# Minibinder contacts around the active-site cysteine of a DsbA family protein

The most distinctive residue of this site was the first cysteine of the CXXC motif, which DsbA proteins use for disulfide exchange. The target was a DsbA family protein from Acetobacteraceae, and the binder was a 69-residue minibinder.

Target sequence: MPMNRRHLMLGAGSVALAGTGLITPAMAQAADPRMADRAVGKADAKVTVIEYFSLTCPHCAAFHRTTYPQVKKELIDTGKIRFVFRDFPLDQLALAGAMVARALPADRYEGFVGVLLGSQDRWAFNRNVNNMEEIAKLAALAGMSRPDFEKTIGDDGLRRAILEGRLKAEQTDKVDATPTFLFNGNKQSGELSYDRFAELVAKAGG

Starting binder sequence: QSIIDFIDFFSDSGFEPETPEEAEEVIAEFRRRNPDADVDEASARRFARLQVRFRLDPEYRERRRRFGQ

Here is the predicted structure of the unmutated complex.
């Protein structure tokens, strides 16, 4: 690069409006758009909060049930924070759920994650059912055909990409529990009440 | 790289270690099956210890008892 270019598509990911700088080759297909950040709220908010979570973690479900609704209403939807979901799958079922969530259209990601966290007893903890089939049924309700579910679950590249993200979280951010939050990079392990969450946002915004 | 291969092995194997000793057995089994792998032992042990902690979490165990047993 070109401008050569490095910085093409991804296309998405950056808006560096491919700038006037046209450049090289057949479009690179290196980045998997399913691994793009899954974020809600204002993209340039003063505070970014990352949640490292597992879909089979009861404490992640508790945060989503007891605290996340107020966080969404008071902090995310008002533009006070950017909230980023990051996978930290603790087991095979959480990994499968994360793969499905990332294969859905990006605008369905948050809702699907909420459905899985809100119904853990149905698909993750009931040992009298086929847990993968329960995920497939929930994926179908979110608009994923059975062939697309099977293709997604069998995608070794996606699976390894999610596991690489987990490894990076362990190595770089020293994540060793779920949920774990970063408030502009400042780590806080464990589920949080709304009041404590809001306090940490205010401190990070500072 | 080898630590991702270990994590994949752990995830696919059905192992559910509940003690540090069982976690070490998973690492040992990976090495037996992959003698040429150069896995970072500290990383593998950190991963395996986290899995033990997850399995021993009281809320996790209560949910398994209530809805699956």
């Amino acid at each position: 690069m070109p401008m050569n270019r490095r910085h093409l598509m991804l296309g998405a990911g950056s808006v560096a409006l491919a700038g006037t700088g046209l450049i090289t080759p057949a479009m690179a297909q290196a980045a998997d758009p399913r691994m793009a950040d899954r974020a809600v709220g204002k993209a340039d908010a003063k505070v970014t909060v990352i949640e490292y979570f597992s879909l089979t973690c009861p404490h992640c479900a508790a945060f989503h049930r007891t605290t996340y609704p107020q966080v969404k209403k008071e902090l995310i939807d008002t533009g006070k924070i950017r909230f980023v979901f990051r996978d930290f799958p603790l087991d095979q079922l959480a990994l499968a759920g994360a793969m499905v969530a990332r294969a859905l259209p990006a605008d369905r990601y948050e809702g699907f994650v909420g459905v899985l966290l809100g119904s853990q007893d149905r698909w993750a903890f009931n040992r009298n059912v086929n847990n993968m089939e329960e995920i497939a049924k929930l994926a179908a309700l979110a608009g994923m055909s059975r062939p697309d579910f099977e293709k997604t679950i069998g995608d070794d590249g996606l699976r390894r990409a999610i596991l690489e993200g987990r490894l990076k979280a362990e190595q770089t951010d020293k994540v060793d529990a779920t949920p774990t939050f970063l408030f502009n990079g400042n780590k806080q392990s464990g589920e949080l009440s709304y009041d404590r969450f809001a306090e940490l946002v205010a401190k990070a915004g500072g | 790289q080898s630590i991702i291969d270990f994590i994949d092995f752990f995830s696919d194997s059905g192992f559910e270690p509940e003690t540090p000793e069982e976690a070490e057995e998973v690492i040992a089994e990976f090495r037996r099956r992959n003698p040429d792998a150069d896995v970072d032992e500290a990383s593998a042990r950190r991963f395996a210890r986290l899995q033990v902690r997850f399995r021993l979490d009281p809320e996790y165990r209560e949910r398994r008892r209530r809805f699956g047993q």

In the starting design, binder helix 3 lay against that cysteine, C57, and against target F88, L90, R166 and D176. Helix 1 ran along the target helix carrying R160, L163 and L167, while helix 4 covered target P58, D121 and F125.

All structures and effects on binding were computational predictions, not measurements. Each variant was made from, and compared with, the best design at the time, called the parent sequence. Edits always refer to binder residues.

## The cysteine patch and helix 4

The first variant combined F54L and R63G. Binder F54, in helix 3, had rested on target C57 and L90, while R63, in helix 4, had hydrogen-bonded to target Q120, formed a salt bridge with D121 and lain against F125. Following these edits, the complex showed impaired predicted binding, and the pair was dropped. L54 reached only target L90 and G63 merely grazed F125, although binder E59 gained contact with target H59. The missing ring, the lost arginine contacts or glycine's poor fit in a helix could each have contributed.

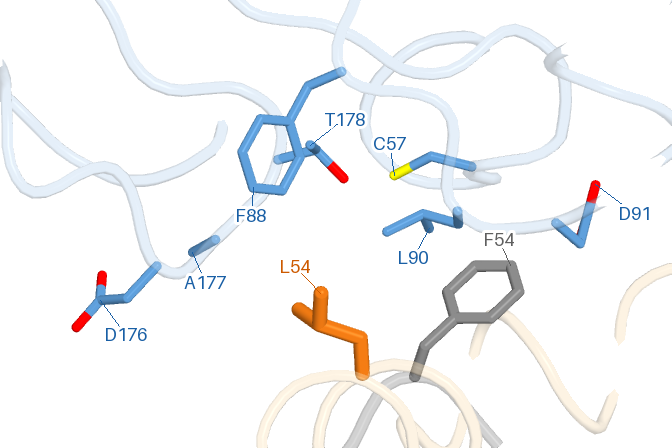
F54L near target C57, F88, L90 and D176, with the old side chain in gray, the new one in orange and target residues in blue. In every panel, a dashed line is a polar contact in that particular model; the text goes by what most predictions agree on, which may be fewer bonds.

F54Y added a hydroxyl to the ring that had touched target C57 and L90. With it in place, modelled binding was about the same as for the parent sequence, which was retained. Y54 hydrogen-bonded to target T56 and D91 and stayed against L90, but binder Q51 lost its hydrogen bonds and binder Y60 left target P58. The new polar contacts may only have repaid the cost of taking those groups out of water.

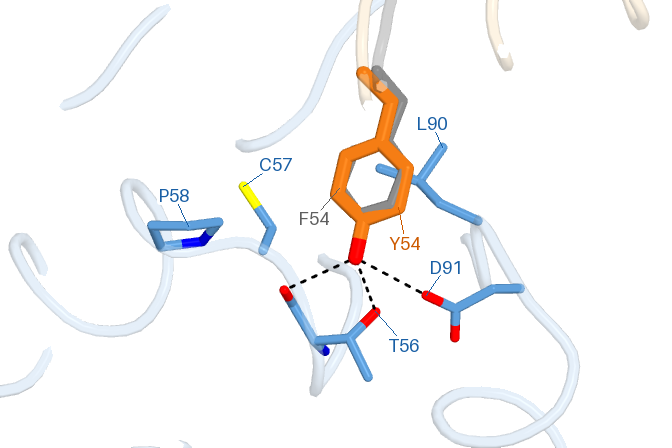
F54Y beside target T56, C57, P58, L90 and D91.

R63M replaced the arginine that had engaged target Q120, D121 and F125. This binder was predicted to be on par with the parent sequence and was not kept. M63 gave up the polar bonds but lay against target P58 and F125. Elsewhere, binder E59 met target H59, and the backbone of binder Q69 bonded to target N128. Nonpolar contact from a long side chain could apparently stand in for the salt bridge.

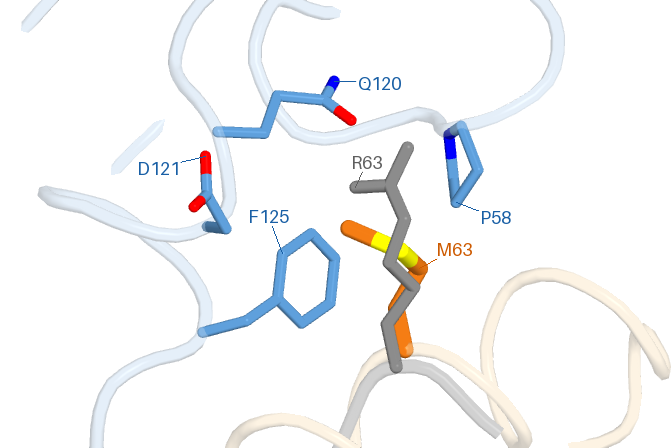
R63M with target P58, Q120, D121 and F125.

R63A and R64F were made together. Both arginines had leaned on target F125, with R63 also bonded to Q120 and D121, and R64 close to the like charge of target R127. Following the two edits, computed binding was severely impaired, and the variant was discarded. The binder could not be placed reliably on the target, so no new contacts could be read. Shortening residue 63 may have removed needed packing, but its effect could not be separated from that of R64F.

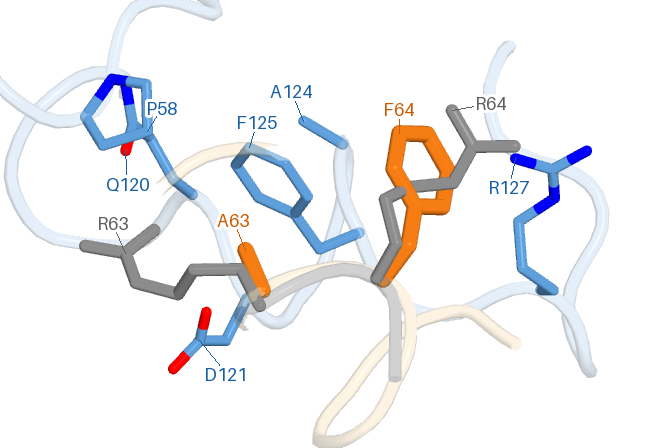
R63A and R64F, with the variant laid onto the earlier design's pose, near target Q120, D121, F125 and R127.

## The loop facing target H59

D57H changed the loop aspartate that had touched and hydrogen-bonded to target H59. With histidine there, binding was predicted to be far weaker than for the parent sequence, so D57 stayed. H57 kept both interactions, binder D12 gained a salt bridge to target R159, and binder F67 reached target N126. Binder Y60 lost target P58, but that had also happened without penalty in F54Y. The contacts did not explain so large a drop; aspartate's charge or its influence on loop shape may have mattered.

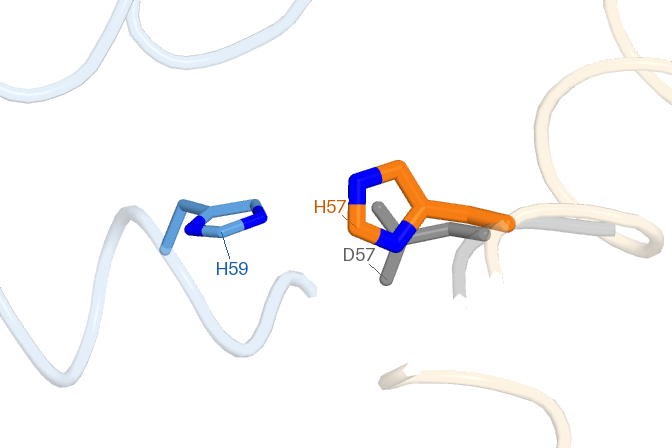
D57H next to target H59.

## Helix 1 against target L163

I7M altered a helix 1 residue that had sat on target L163. The result was a better predicted binder, and it became the parent sequence. M7 kept L163 and extended to target R166, while binder F67 picked up target N126. Methionine is longer and more flexible than isoleucine, which probably let it cover more of the target helix, including the nonpolar stem of the arginine.

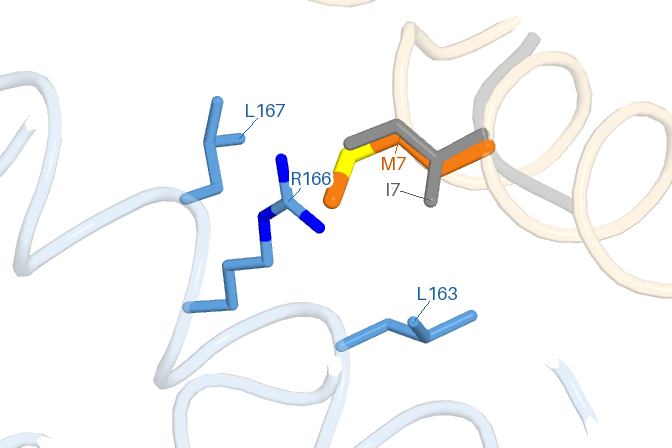
I7M against target L163, R166 and L167.

## The C-terminal tail and helix 4

Q69I changed the binder's terminal residue, whose backbone had hydrogen-bonded to target N128 in the new parent sequence. Following this edit, the complex showed unchanged predicted binding, and Q69 was retained. I69 only brushed N128, suggesting that the bond at this chain end contributed little.

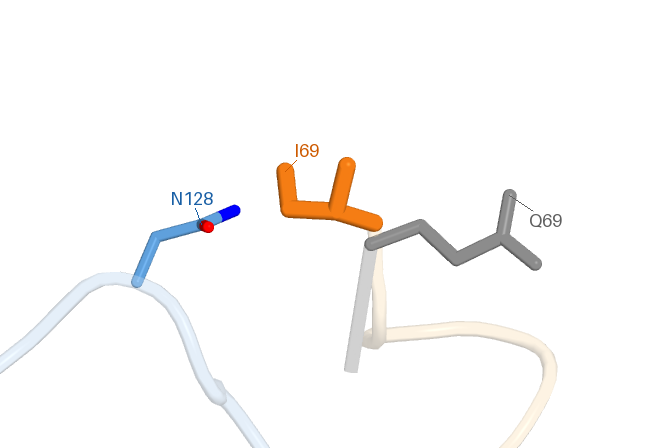
Q69I beside target N128.

Y60L removed a helix 4 ring that had contacted target P58 and F125. With leucine in place, expected binding was about the same as for the parent sequence, and the edit was set aside. L60 touched the same residues, so a medium-sized nonpolar side chain seemed sufficient.

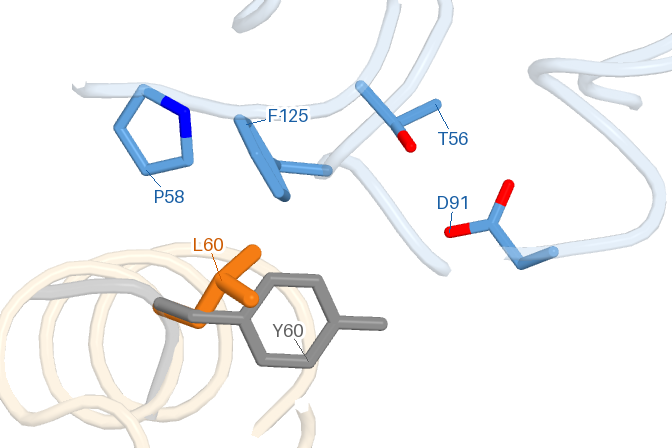
Y60L among target T56, P58, D91 and F125.

## Helix 3 over target L90 and D176

F54W enlarged a ring that, in this parent sequence, had touched only target L90. The variant was computed to bind on par with it, and F54 remained. W54 spread over target T56, C57, P58 and L90. As with tyrosine, the patch appeared to accept a larger aromatic group without rewarding the added contact.

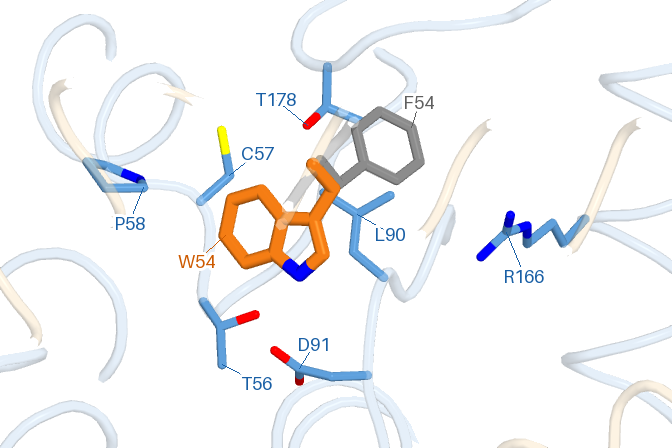
F54W with target T56, C57, P58, L90 and their neighbours.

Q51S shortened a glutamine that had hydrogen-bonded to target R166 and the backbone of target L90. Following the edit, the complex showed improved predicted binding, and S51 joined M7 in the parent sequence. The serine made no persistent contact with the target, so the gain was not explained by any new interaction. Glutamine may have crowded the interface, or cost more to bury and immobilize than its bonds returned.

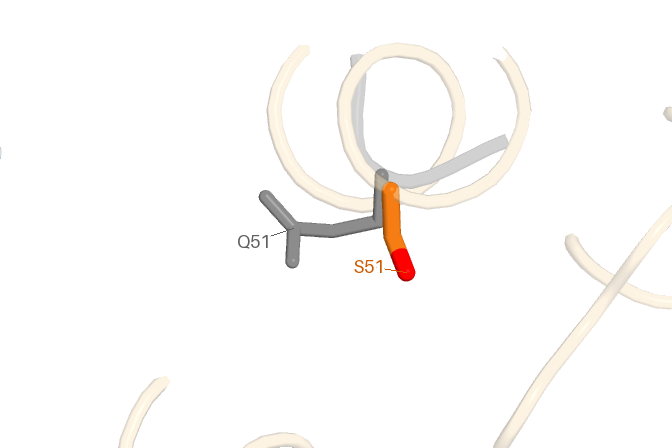
Q51S, with the old binder laid onto the new pose and no target residue close enough to be drawn.

R53K exchanged the arginine that had bonded to the backbone of target D176. With lysine in place, modelled binding matched that of the parent sequence, and the edit was not carried forward. K53 made the same bond, and binder F67 gained a main-chain hydrogen bond with target R127. Either long, positively charged donor seemed to suit this acidic spot.

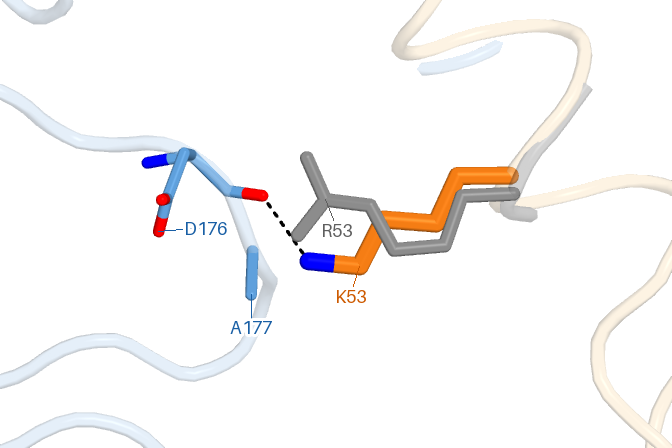
R53K near target D176 and A177.

## Helix 4 around target F125

F67Y added a hydroxyl to the ring lying on target D121, F125 and N126. The prediction put this binder level with the parent sequence, which stood. Y67 kept D121 and F125 but lost N126. The ring probably did the useful work, as the hydroxyl found no partner on the target.

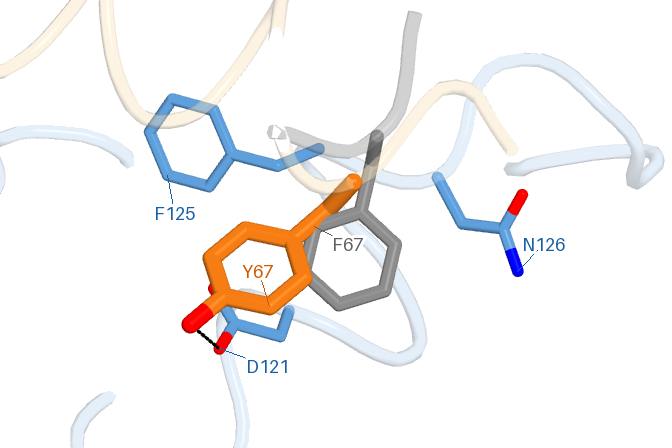
F67Y against target D121, F125 and N126.

R64E reversed the charge of a residue that had rested on target F125. Following the reversal, predicted binding was impaired, and R64 was kept. E64 formed a salt bridge with target R127 but no longer touched F125. Covering the aromatic ring was probably worth more than the ion pair, since salt bridges open to water often contribute little.

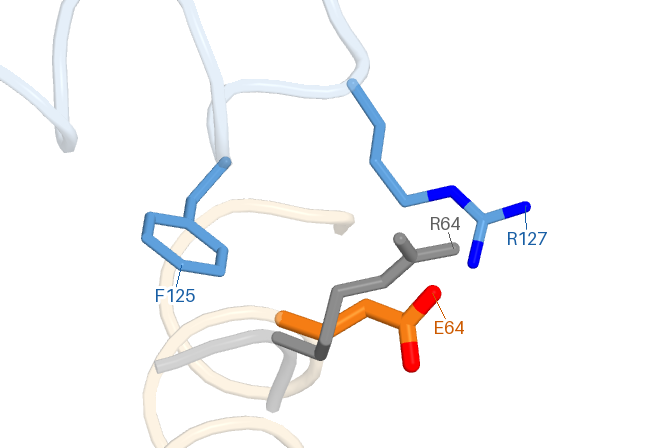
R64E with target F125 and R127.

## The target R166 flank and positions outside the interface

F47Y modified the helix 3 ring that had lain against target R166. With tyrosine there, computed binding was about the same as for the parent sequence, and the edit was left out. Y47 held the same contact without a new hydrogen bond to the target, consistent with either ring serving as a flat surface for the arginine.

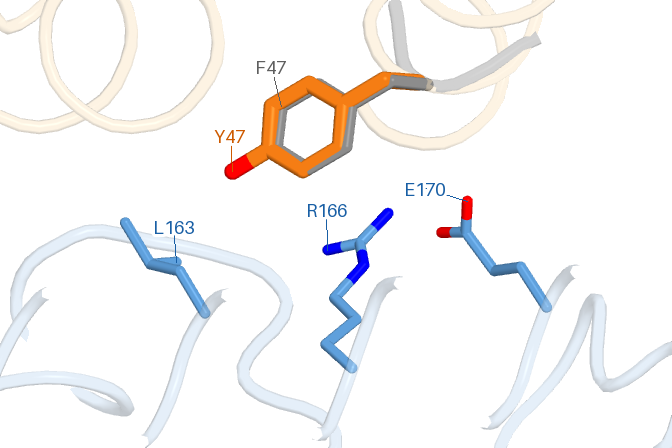
F47Y near target L163, R166 and E170.

F9H changed a helix 1 residue that had no lasting contact with the target. It gave a poorer predicted binder than the parent sequence and was dropped. H9 had no such contact either, so the interface offered no explanation. The phenylalanine may have supported the binder's own fold in a way that the more polar histidine could not.

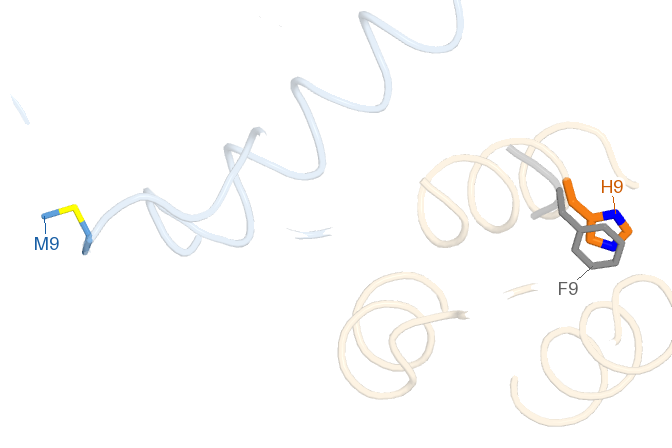
Binder edit F9H, shown with target M9.

A37L enlarged a loop residue that had likewise made no stable target contact. Following this edit, the complex showed unchanged modelled binding, and A37 stayed. L37 also failed to engage the target, so the added nonpolar surface presumably went unused.

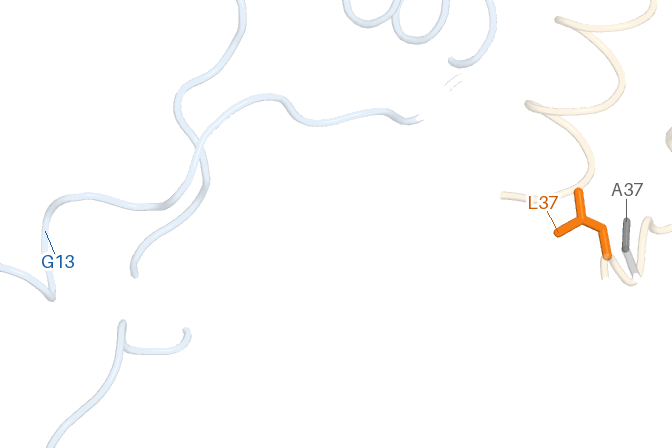
Binder edit A37L, shown with target G13.

S2P was paired with L50I. Binder S2, at the start of helix 1, had no regular partner on the target, whereas L50, in helix 3, had contacted target F88, L90 and D176. With both edits in place, predicted binding was stronger than for the parent sequence, and both were adopted. P2 still had no regular partner, I50 lay against target E170 and D176, and binder F67 gained a main-chain hydrogen bond with target R127. Isoleucine's branching may have seated helix 3 better, or proline may have stiffened the start of helix 1, but neither edit was tested alone.

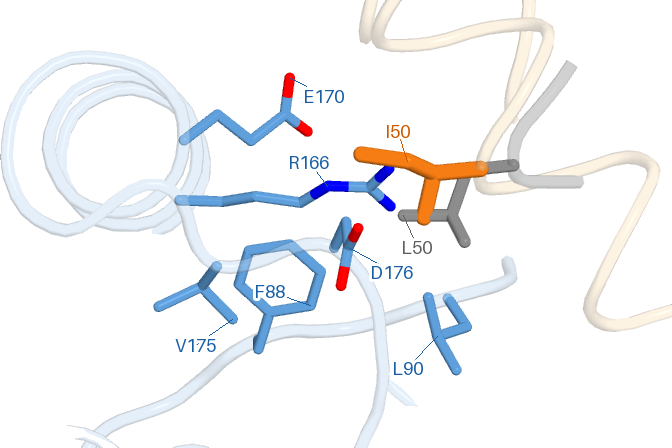
L50I among target F88, L90, R166, E170, V175 and D176.

## The whole interface

The best design carried S2P, I7M, L50I and Q51S. It was predicted to bind far better than the starting design, and its interface was modelled with confidence.

Final binder sequence: QPIIDFMDFFSDSGFEPETPEEAEEVIAEFRRRNPDADVDEASARRFARISVRFRLDPEYRERRRRFGQ

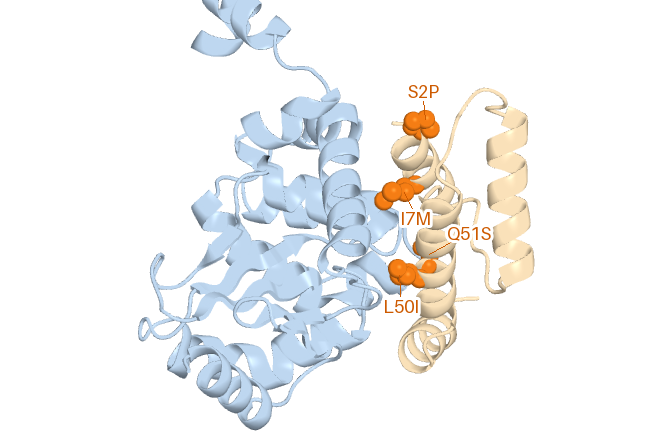
The whole final complex, with the target in pale blue, the binder in pale orange and side chains that differ from the start as orange spheres.

On helix 1, the predictions favored nonpolar cover for target L163 and L167, with methionine at binder position 7 also reaching target R166. Binder I3 and I4 shared that surface and D5 paired with target R160, although these were never varied.

On helix 3, they favored a small serine over glutamine at position 51, and isoleucine at 50 when accompanied by proline at 2. Aromatic rings suited position 47, against target R166, and position 54, over target C57 and L90, with no advantage from exceeding phenylalanine's size. Arginine or lysine served at 53 beside target D176. In the following loop, aspartate at 57 was strongly preferred to histidine opposite target H59.

On helix 4, the predictions favored keeping target P58 and F125 covered, using tyrosine or leucine at 60, arginine or methionine at 63, arginine at 64 and an aromatic ring at 67. The edits to avoid were D57H, R64E, F9H and the pairs F54L with R63G and R63A with R64F. Across the site, side-chain fit appeared to matter more for predicted binding than added hydrogen bonds or salt bridges.